The starting design was a 93-residue helical minibinder set against dihydroneopterin triphosphate pyrophosphatase.

Target sequence: MSRYKRPVSVLVVIHTPDLQVLLLERAAHAGYWQSVTGSQEAGEQLPATALREVGEETGIVAVAADLRDWQLSNHYEIFAEWRHRYAPGVRYNTEHVFSLQMRTPVPVTLAPGEHLAYCWLPWREAAARCFSSSNREAILMLPERLARRGP

Starting design: SDAEELKQVIKDVNELIANPNVSPETKRKLRAILNQIKEDYKYFMIYLTSAIENGESEEVIIEIIAIYIRAVRLLMKRSRKFMKKVRKKLAEQ

Modelled complex:
């Protein structure tokens, strides 16, 4: 079994219909807030990666029906300090964007050592709080994505 | 009961926070557990109260309670596992 991370990951924007958005504070970088994110495991389809990471990072038990694949990916260079986690020659990660709709904000159970805190924020505040530009931009796309699904 | 177990988790977390041999970084993670307990209860009470005031069905109210209970149980499980790692590290010092 390979011990290297796969250079394919998910970003899962968790939100309510009225655009409350869940953010998690990184334990490794206090003050850095983000949506759920994580690498695909061997043999795993991306929707399964998304559901697994949501469960691991938040304790939310989600169903595939509430998960939306945006068919949108972000390519970024892996920071030199993290390169050792990937096989030699791997320089770029591809991040696939999903959203997960919850009916209301819910209690979250964090993985100790990964995240310190969580909050639910109105979407514009959540976008402004995000460390990552791709995460911020995904959150700002929510109203457009939800309008596609309205009655 | 879950209430008694949660009280014990809180006591155990506070004991480790008070231990001078626990690093500041580890104490920050332990305090995050206590804050998470408070946040989970806050969101539970907000949504339970709102559901009752809005006349939501018994099924919705039961679901809100079940989500909270599941969150508390998972938090206790993860917190105990983390505290076990902290105690093992202290014993190795």
């Amino acid at each position: 079994m390979s011990r290297y991370k796969r250079p394919v990951s998910v970003l899962v924007v968790i939100h309510t219909p009225d655009l409350q958005v869940l953010l998690l504070e990184r334990a490794a970088h206090a003050g850095y807030w983000q949506s759920v994110t994580g690498s695909q495991e061997a043999g795993e389809q991306l929707p399964a990666t998304a559901l697994r990471e949501v469960g691991e990072e938040t304790g939310i038990v989600a169903v595939a029906a509430d998960l939306r694949d945006w068919q949108l990916s972000n390519h970024y260079e892996i920071f030199a300090e993290w390169r050792h986690r990937y096989a030699p020659g791997v320089r770029y990660n591809t991040e696939h964007v999903f959203s997960l709709q919850m009916r209301t904000p819910v209690p979250v159970t964090l993985a100790p050592g990964e995240h310190l805190a969580y909050c639910w924020l109105p979407w514009r505040e959540a976008a402004a709080r995000c460390f990552s530009s791709s995460n911020r931009e995904a959150i700002l796309m929510l109203p457009e994505r939800l309008a596609r699904r309205g009655p | 009961s879950d209430a008694e177990e949660l009280k014990q988790v809180i006591k155990d977390v506070n004991e480790l926070i008070a231990n001078p041999n626990v690093s500041p970084e580890t104490k920050r993670k332990l305090r995050a557990i206590l804050n998470q307990i408070k946040e989970d209860y806050k969101y539970f009470m907000i949504y339970l109260t709102s559901a009752i005031e809005n006349g939501e069905s018994e099924e919705v109210i039961i679901e809100i309670i079940a989500i909270y209970i599941r969150a508390v149980r998972l938090l206790m499980k993860r917190s105990r596992k983390f505290m076990k790692k902290v105690r093992k590290k202290l014993a190795e010092q």

Two binder helices formed the interface. Helix 2 lay along the target's loop from T104 to G113 and the strand from L116 to W120. Helix 3 met the same loop and reached the target's helical residues G55 and E56, with G59 just beyond. All structures and effects on binding described here were computed, not measured.

## Mutant 1: L74→F

The binder's L74, in helix 3, rested against T109 in the target's loop. Phenylalanine was predicted to be very harmful here, and the model could no longer place the binder with confidence. The leucine probably occupied a space too tight for a rigid aromatic ring.

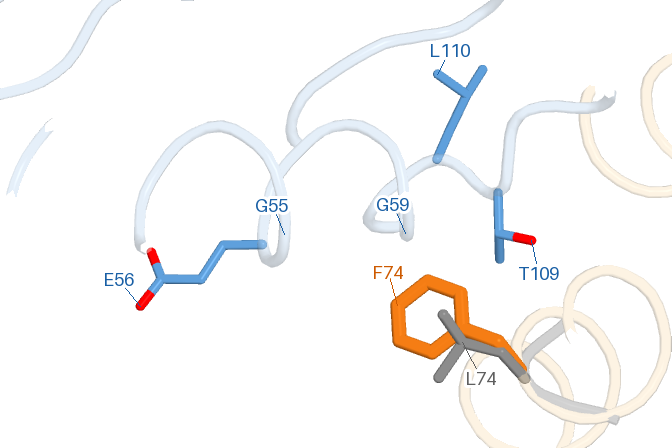
L74→F overlaid on the earlier pose near the target's E56, T109 and L110, with the old side chain gray, the new one orange and target residues blue. The close-ups each come from a single predicted structure, whose polar contacts are dashed; the description keeps to bonds found in a majority of the models.

## Mutant 2: L74→Y

The same leucine beside the target's T109 became tyrosine. Computed binding fell steeply, again without a reliable pose. A hydroxyl offers a hydrogen bond, but that would be little help if the ring carrying it did not fit.

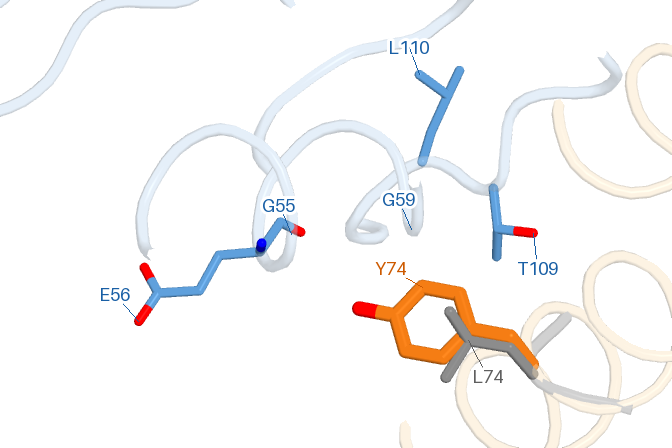
L74→Y overlaid on the earlier pose near the target's E56, T109 and L110.

## Mutant 3: R78→K

R78, in binder helix 3, hydrogen-bonded to the backbone of the target's G55, E56, T109 and L110 and lay against P112. The lysine mutant was less likely to bind, by the model. Of those contacts it kept only the bond to E56, although the binder's L75 now touched the target's T109. Charge alone seemed insufficient: arginine's broad guanidinium group can bridge carbonyls that lysine's single amino group cannot span.

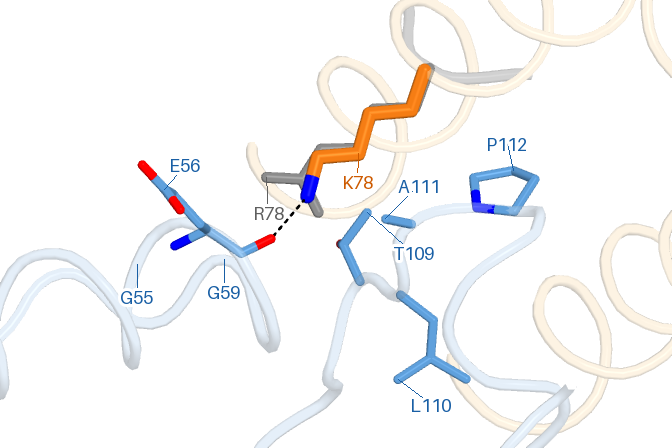
R78→K beside the target's G55, E56, T109, L110 and P112.

## Mutant 4: F82→R

Farther along helix 3, the binder's F82 sat against the target's P112. Arginine was predicted to be severely harmful, leaving no dependable pose. Aromatic rings stack well on proline, and a flexible, charged side chain was presumably a poor substitute.

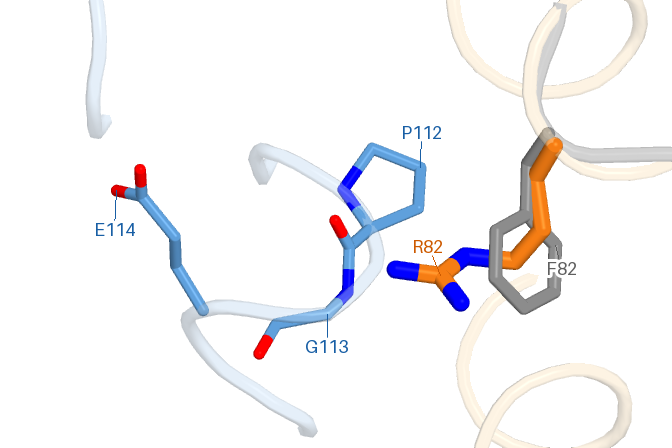
F82→R overlaid on the earlier pose near the target's P112, G113 and E114.

## Mutant 5: D40→E

D40, in binder helix 2, touched the target's P107 and hydrogen-bonded to the backbone of V108. Both its side chain and its backbone also bonded to the target's Y118. With glutamate, computed binding dropped sharply and the binder's placement became uncertain. Since the charge was unchanged, the extra methylene probably pushed the carboxylate beyond its partners.

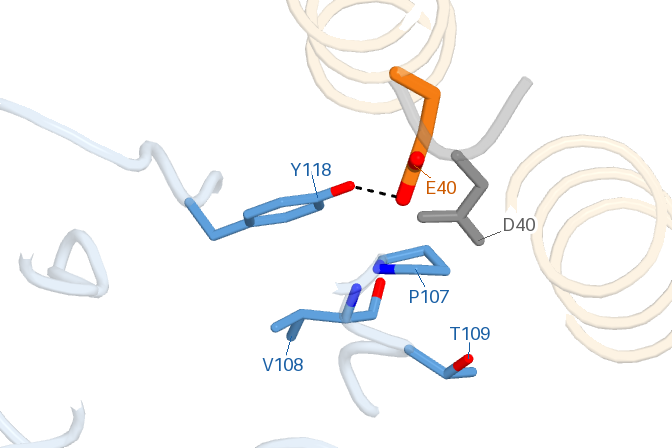
D40→E beside the target's P107, V108, T109 and Y118.

## Mutant 6: Q36→E

The binder's Q36, in helix 2, lay against the target's T109 and L110 and hydrogen-bonded to the L110 backbone. Glutamate was far inferior by the computed score and gave no trustworthy pose. It has nearly glutamine's shape but cannot donate a hydrogen bond, and it likely put a poorly compensated charge against the loop.

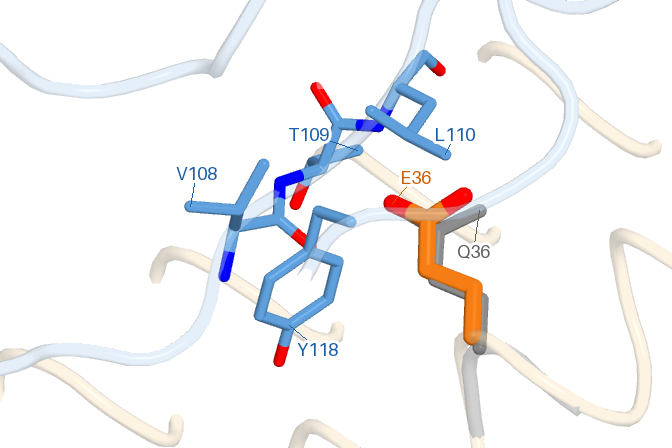
Q36→E overlaid on the earlier pose near the target's T109, L110 and Y118.

## Mutant 7: R28→Q

R28, early in binder helix 2, leaned on L116 of the target's strand. Computed binding went down with glutamine. The new residue still touched L116, so the contacts did not explain the loss, though arginine's length or charge may have mattered.

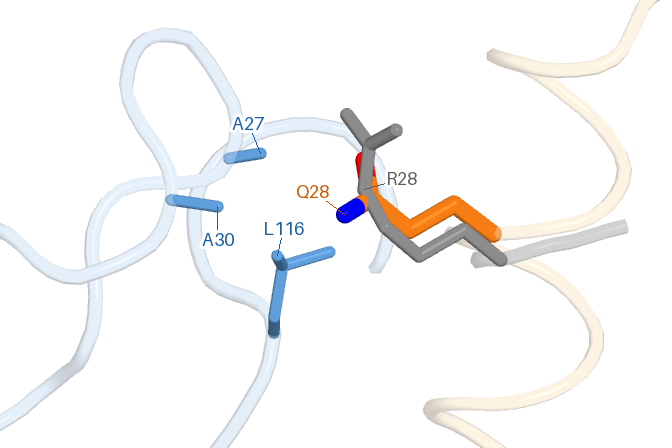
R28→Q beside the target's A27, A30 and L116.

## Mutant 8: R70→E

In helix 3, the binder's R70 hydrogen-bonded to the backbone of the target's G59 and touched V61. Reversing its charge was predicted to be harmful. Glutamate made no lasting contact with the target, probably because it is shorter and has no hydrogen to offer a backbone carbonyl.

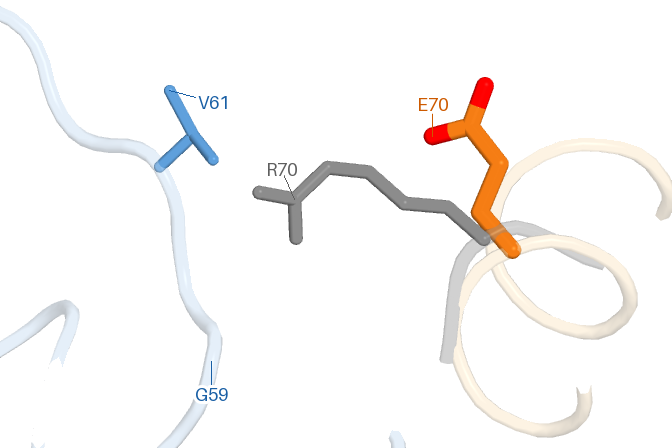
R70→E beside the target's G59 and V61.

## Mutant 9: L74→P

The binder's L74, which rested on the target's T109, was changed to proline. By the model, this mutant was less likely to bind, though it suffered less than the aromatic ones.

Proline only grazed T109. The binder's Y43 gained contact with the target's V106 and P107, and its I67 with P107. Meanwhile the binder's A32 left the target's L116, and its Q36 and Y43 lost their bonds to the target backbone. Proline may have underfilled the space and strained the helix. Together, the changes at position 74 suggested a close fit for leucine.

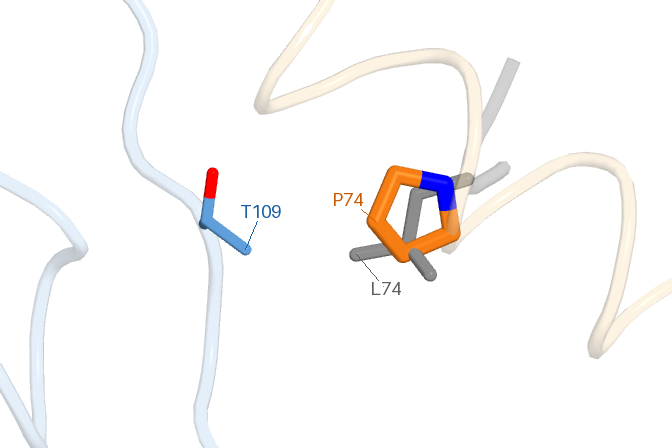
L74→P beside the target's T109, with the old binder overlaid on the new pose.

## Mutant 10: A32→G

The methyl group of the binder's A32, in helix 2, met the target's L116. Removing it was predicted to be helpful, and the mutant became the current lead. Glycine hardly touched L116, so no new contact accounted for the gain. It usually destabilizes helices, but here it may have eased a close approach to the strand.

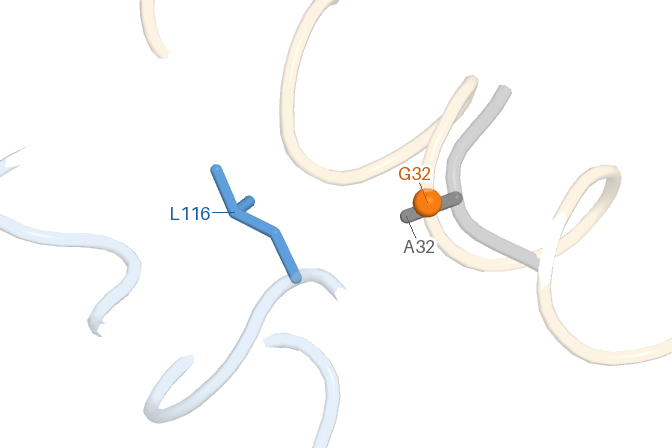
A32→G beside the target's L116.

## Mutant 11: E39→T

E39, in binder helix 2, lay against the target's Y118. With threonine added to the glycine change, computed binding went up, and the current lead now carried A32→G/E39→T. Threonine kept the Y118 contact, while the backbone of the binder's D40 lost its bond to that tyrosine. The contacts offered no clear reason for the gain, but a compact, neutral residue may suit the ring better than a second acid next to D40.

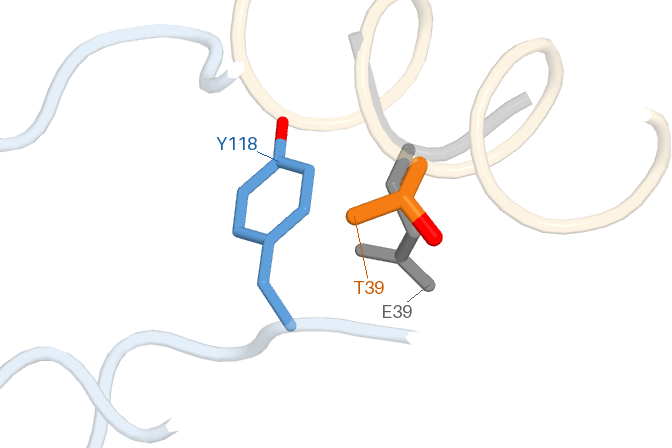
E39→T beside the target's Y118.

## Mutant 12: Y43→F

In the current lead, Y43 of helix 2 touched the target's Y118 and W120 and hydrogen-bonded to the W120 backbone. Phenylalanine was inferior by the computed score.

The ring kept both neighbours and added the target's P105, V106 and P107, but the bond was gone. Elsewhere, the binder's Y47 bonded to the target's P105 backbone, and its I67 and A71 replaced D40 against P107. The wider contact apparently could not make up for the hydroxyl's hold on the strand.

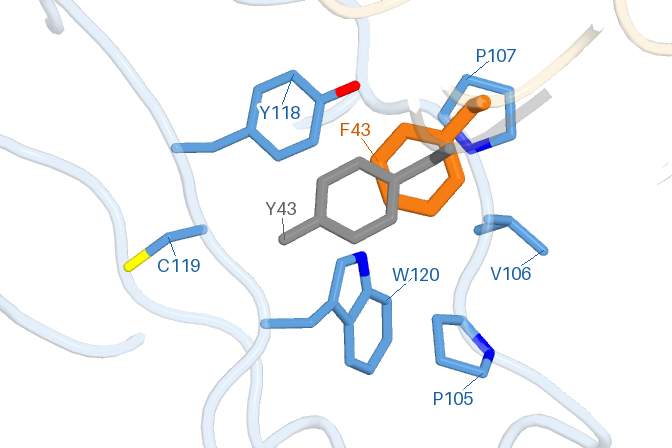
Y43→F beside the target's P105, P107, Y118 and W120.

## Mutant 13: Y47→W

One turn farther along helix 2, the binder's Y47 touched the target's P105. Tryptophan made the design more likely to bind, by the model, and joined the earlier changes in the current lead.

The indole lay across the target's T104, V106 and P107. The binder's Y43 picked up P105, while its R28 lost contact with the target's L116. The larger ring probably covered more of this mostly nonpolar stretch of loop.

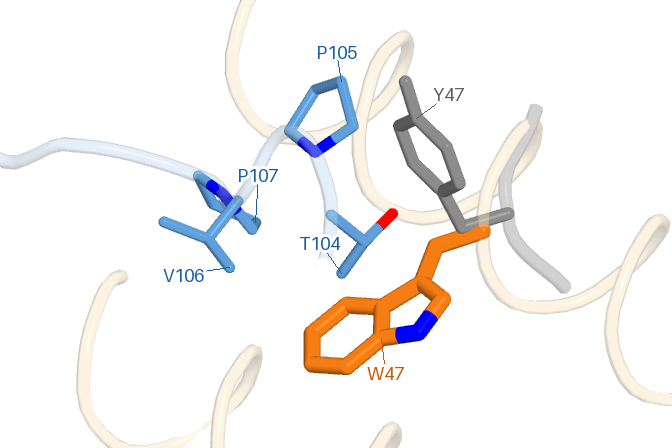
Y47→W beside the target's T104, P105, V106 and P107.

## Mutant 14: K29→A

K29, in binder helix 2, touched the target's loop residues A27 and G113. Alanine was predicted to be harmless but no improvement, so the current lead kept lysine. The short side chain merely brushed the target's G113 and L116, suggesting that the lysine's contacts had contributed little.

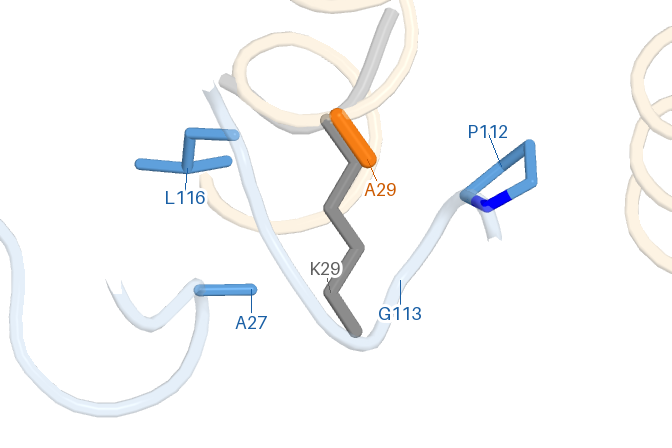
K29→A beside the target's A27, G113 and L116.

## Mutant 15: R78→E

In the current lead, R78 of helix 3 hydrogen-bonded to the backbone of the target's G55, E56 and T109. Computed binding plunged with glutamate, which made only glancing contact with the target's loop from T109 to P112. A carboxylate cannot donate to carbonyls and would probably be repelled by them. That fitted the milder loss with lysine, which had kept part of the bonding.

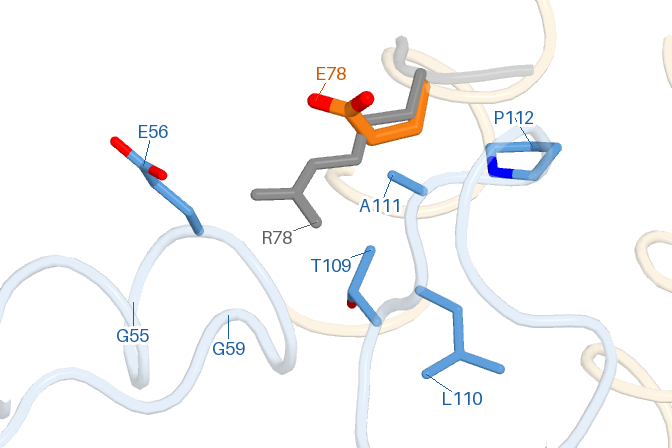
R78→E beside the target's G55, E56, T109 and P112.

## The final design and the target's preferences

The best design overall was mutant 13, carrying A32→G/E39→T/Y47→W, and it was far superior to the start by the computed score. Its interface was modelled with confidence, although whether it really binds is unknown.

Final design: SDAEELKQVIKDVNELIANPNVSPETKRKLRGILNQIKTDYKYFMIWLTSAIENGESEEVIIEIIAIYIRAVRLLMKRSRKFMKKVRKKLAEQ

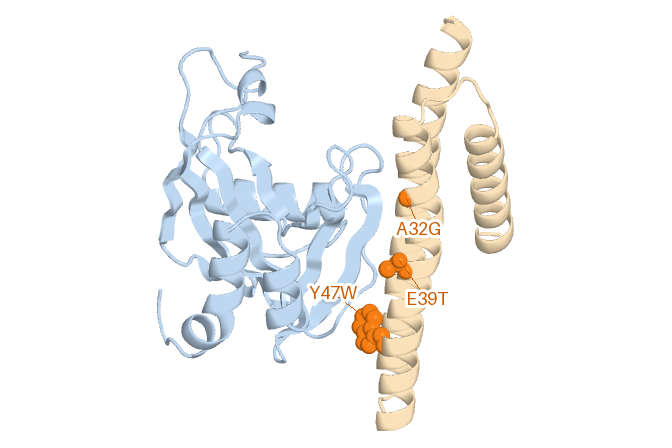
The whole final complex, with the target pale blue, the binder pale orange and the side chains that differ from the start as orange spheres.

The predictions favored a binder with well-placed polar groups, many aimed at the target's backbone. These were arginine at 78 for the target's G55, E56 and T109, glutamine at 36 for L110, tyrosine at 43 for W120, and the short aspartate at 40 for the Y118 side chain. Even close chemical relatives were predicted to do worse at each.

For packing, the model preferred leucine at binder position 74 against the target's T109, phenylalanine at 82 against P112, and tryptophan at 47 over T104, V106 and P107. Facing the target's strand it favored smaller residues, glycine at 32 and threonine at 39, for less certain reasons. Position 29 tolerated alanine. Arginines at 28 and 70 were preferred when tested, though neither kept a steady contact in the final complex.

The changes to avoid, by these predictions, were glutamate at 36, 40, 70 or 78, phenylalanine, tyrosine or proline at 74, arginine at 82, and loss of the hydroxyl at 43.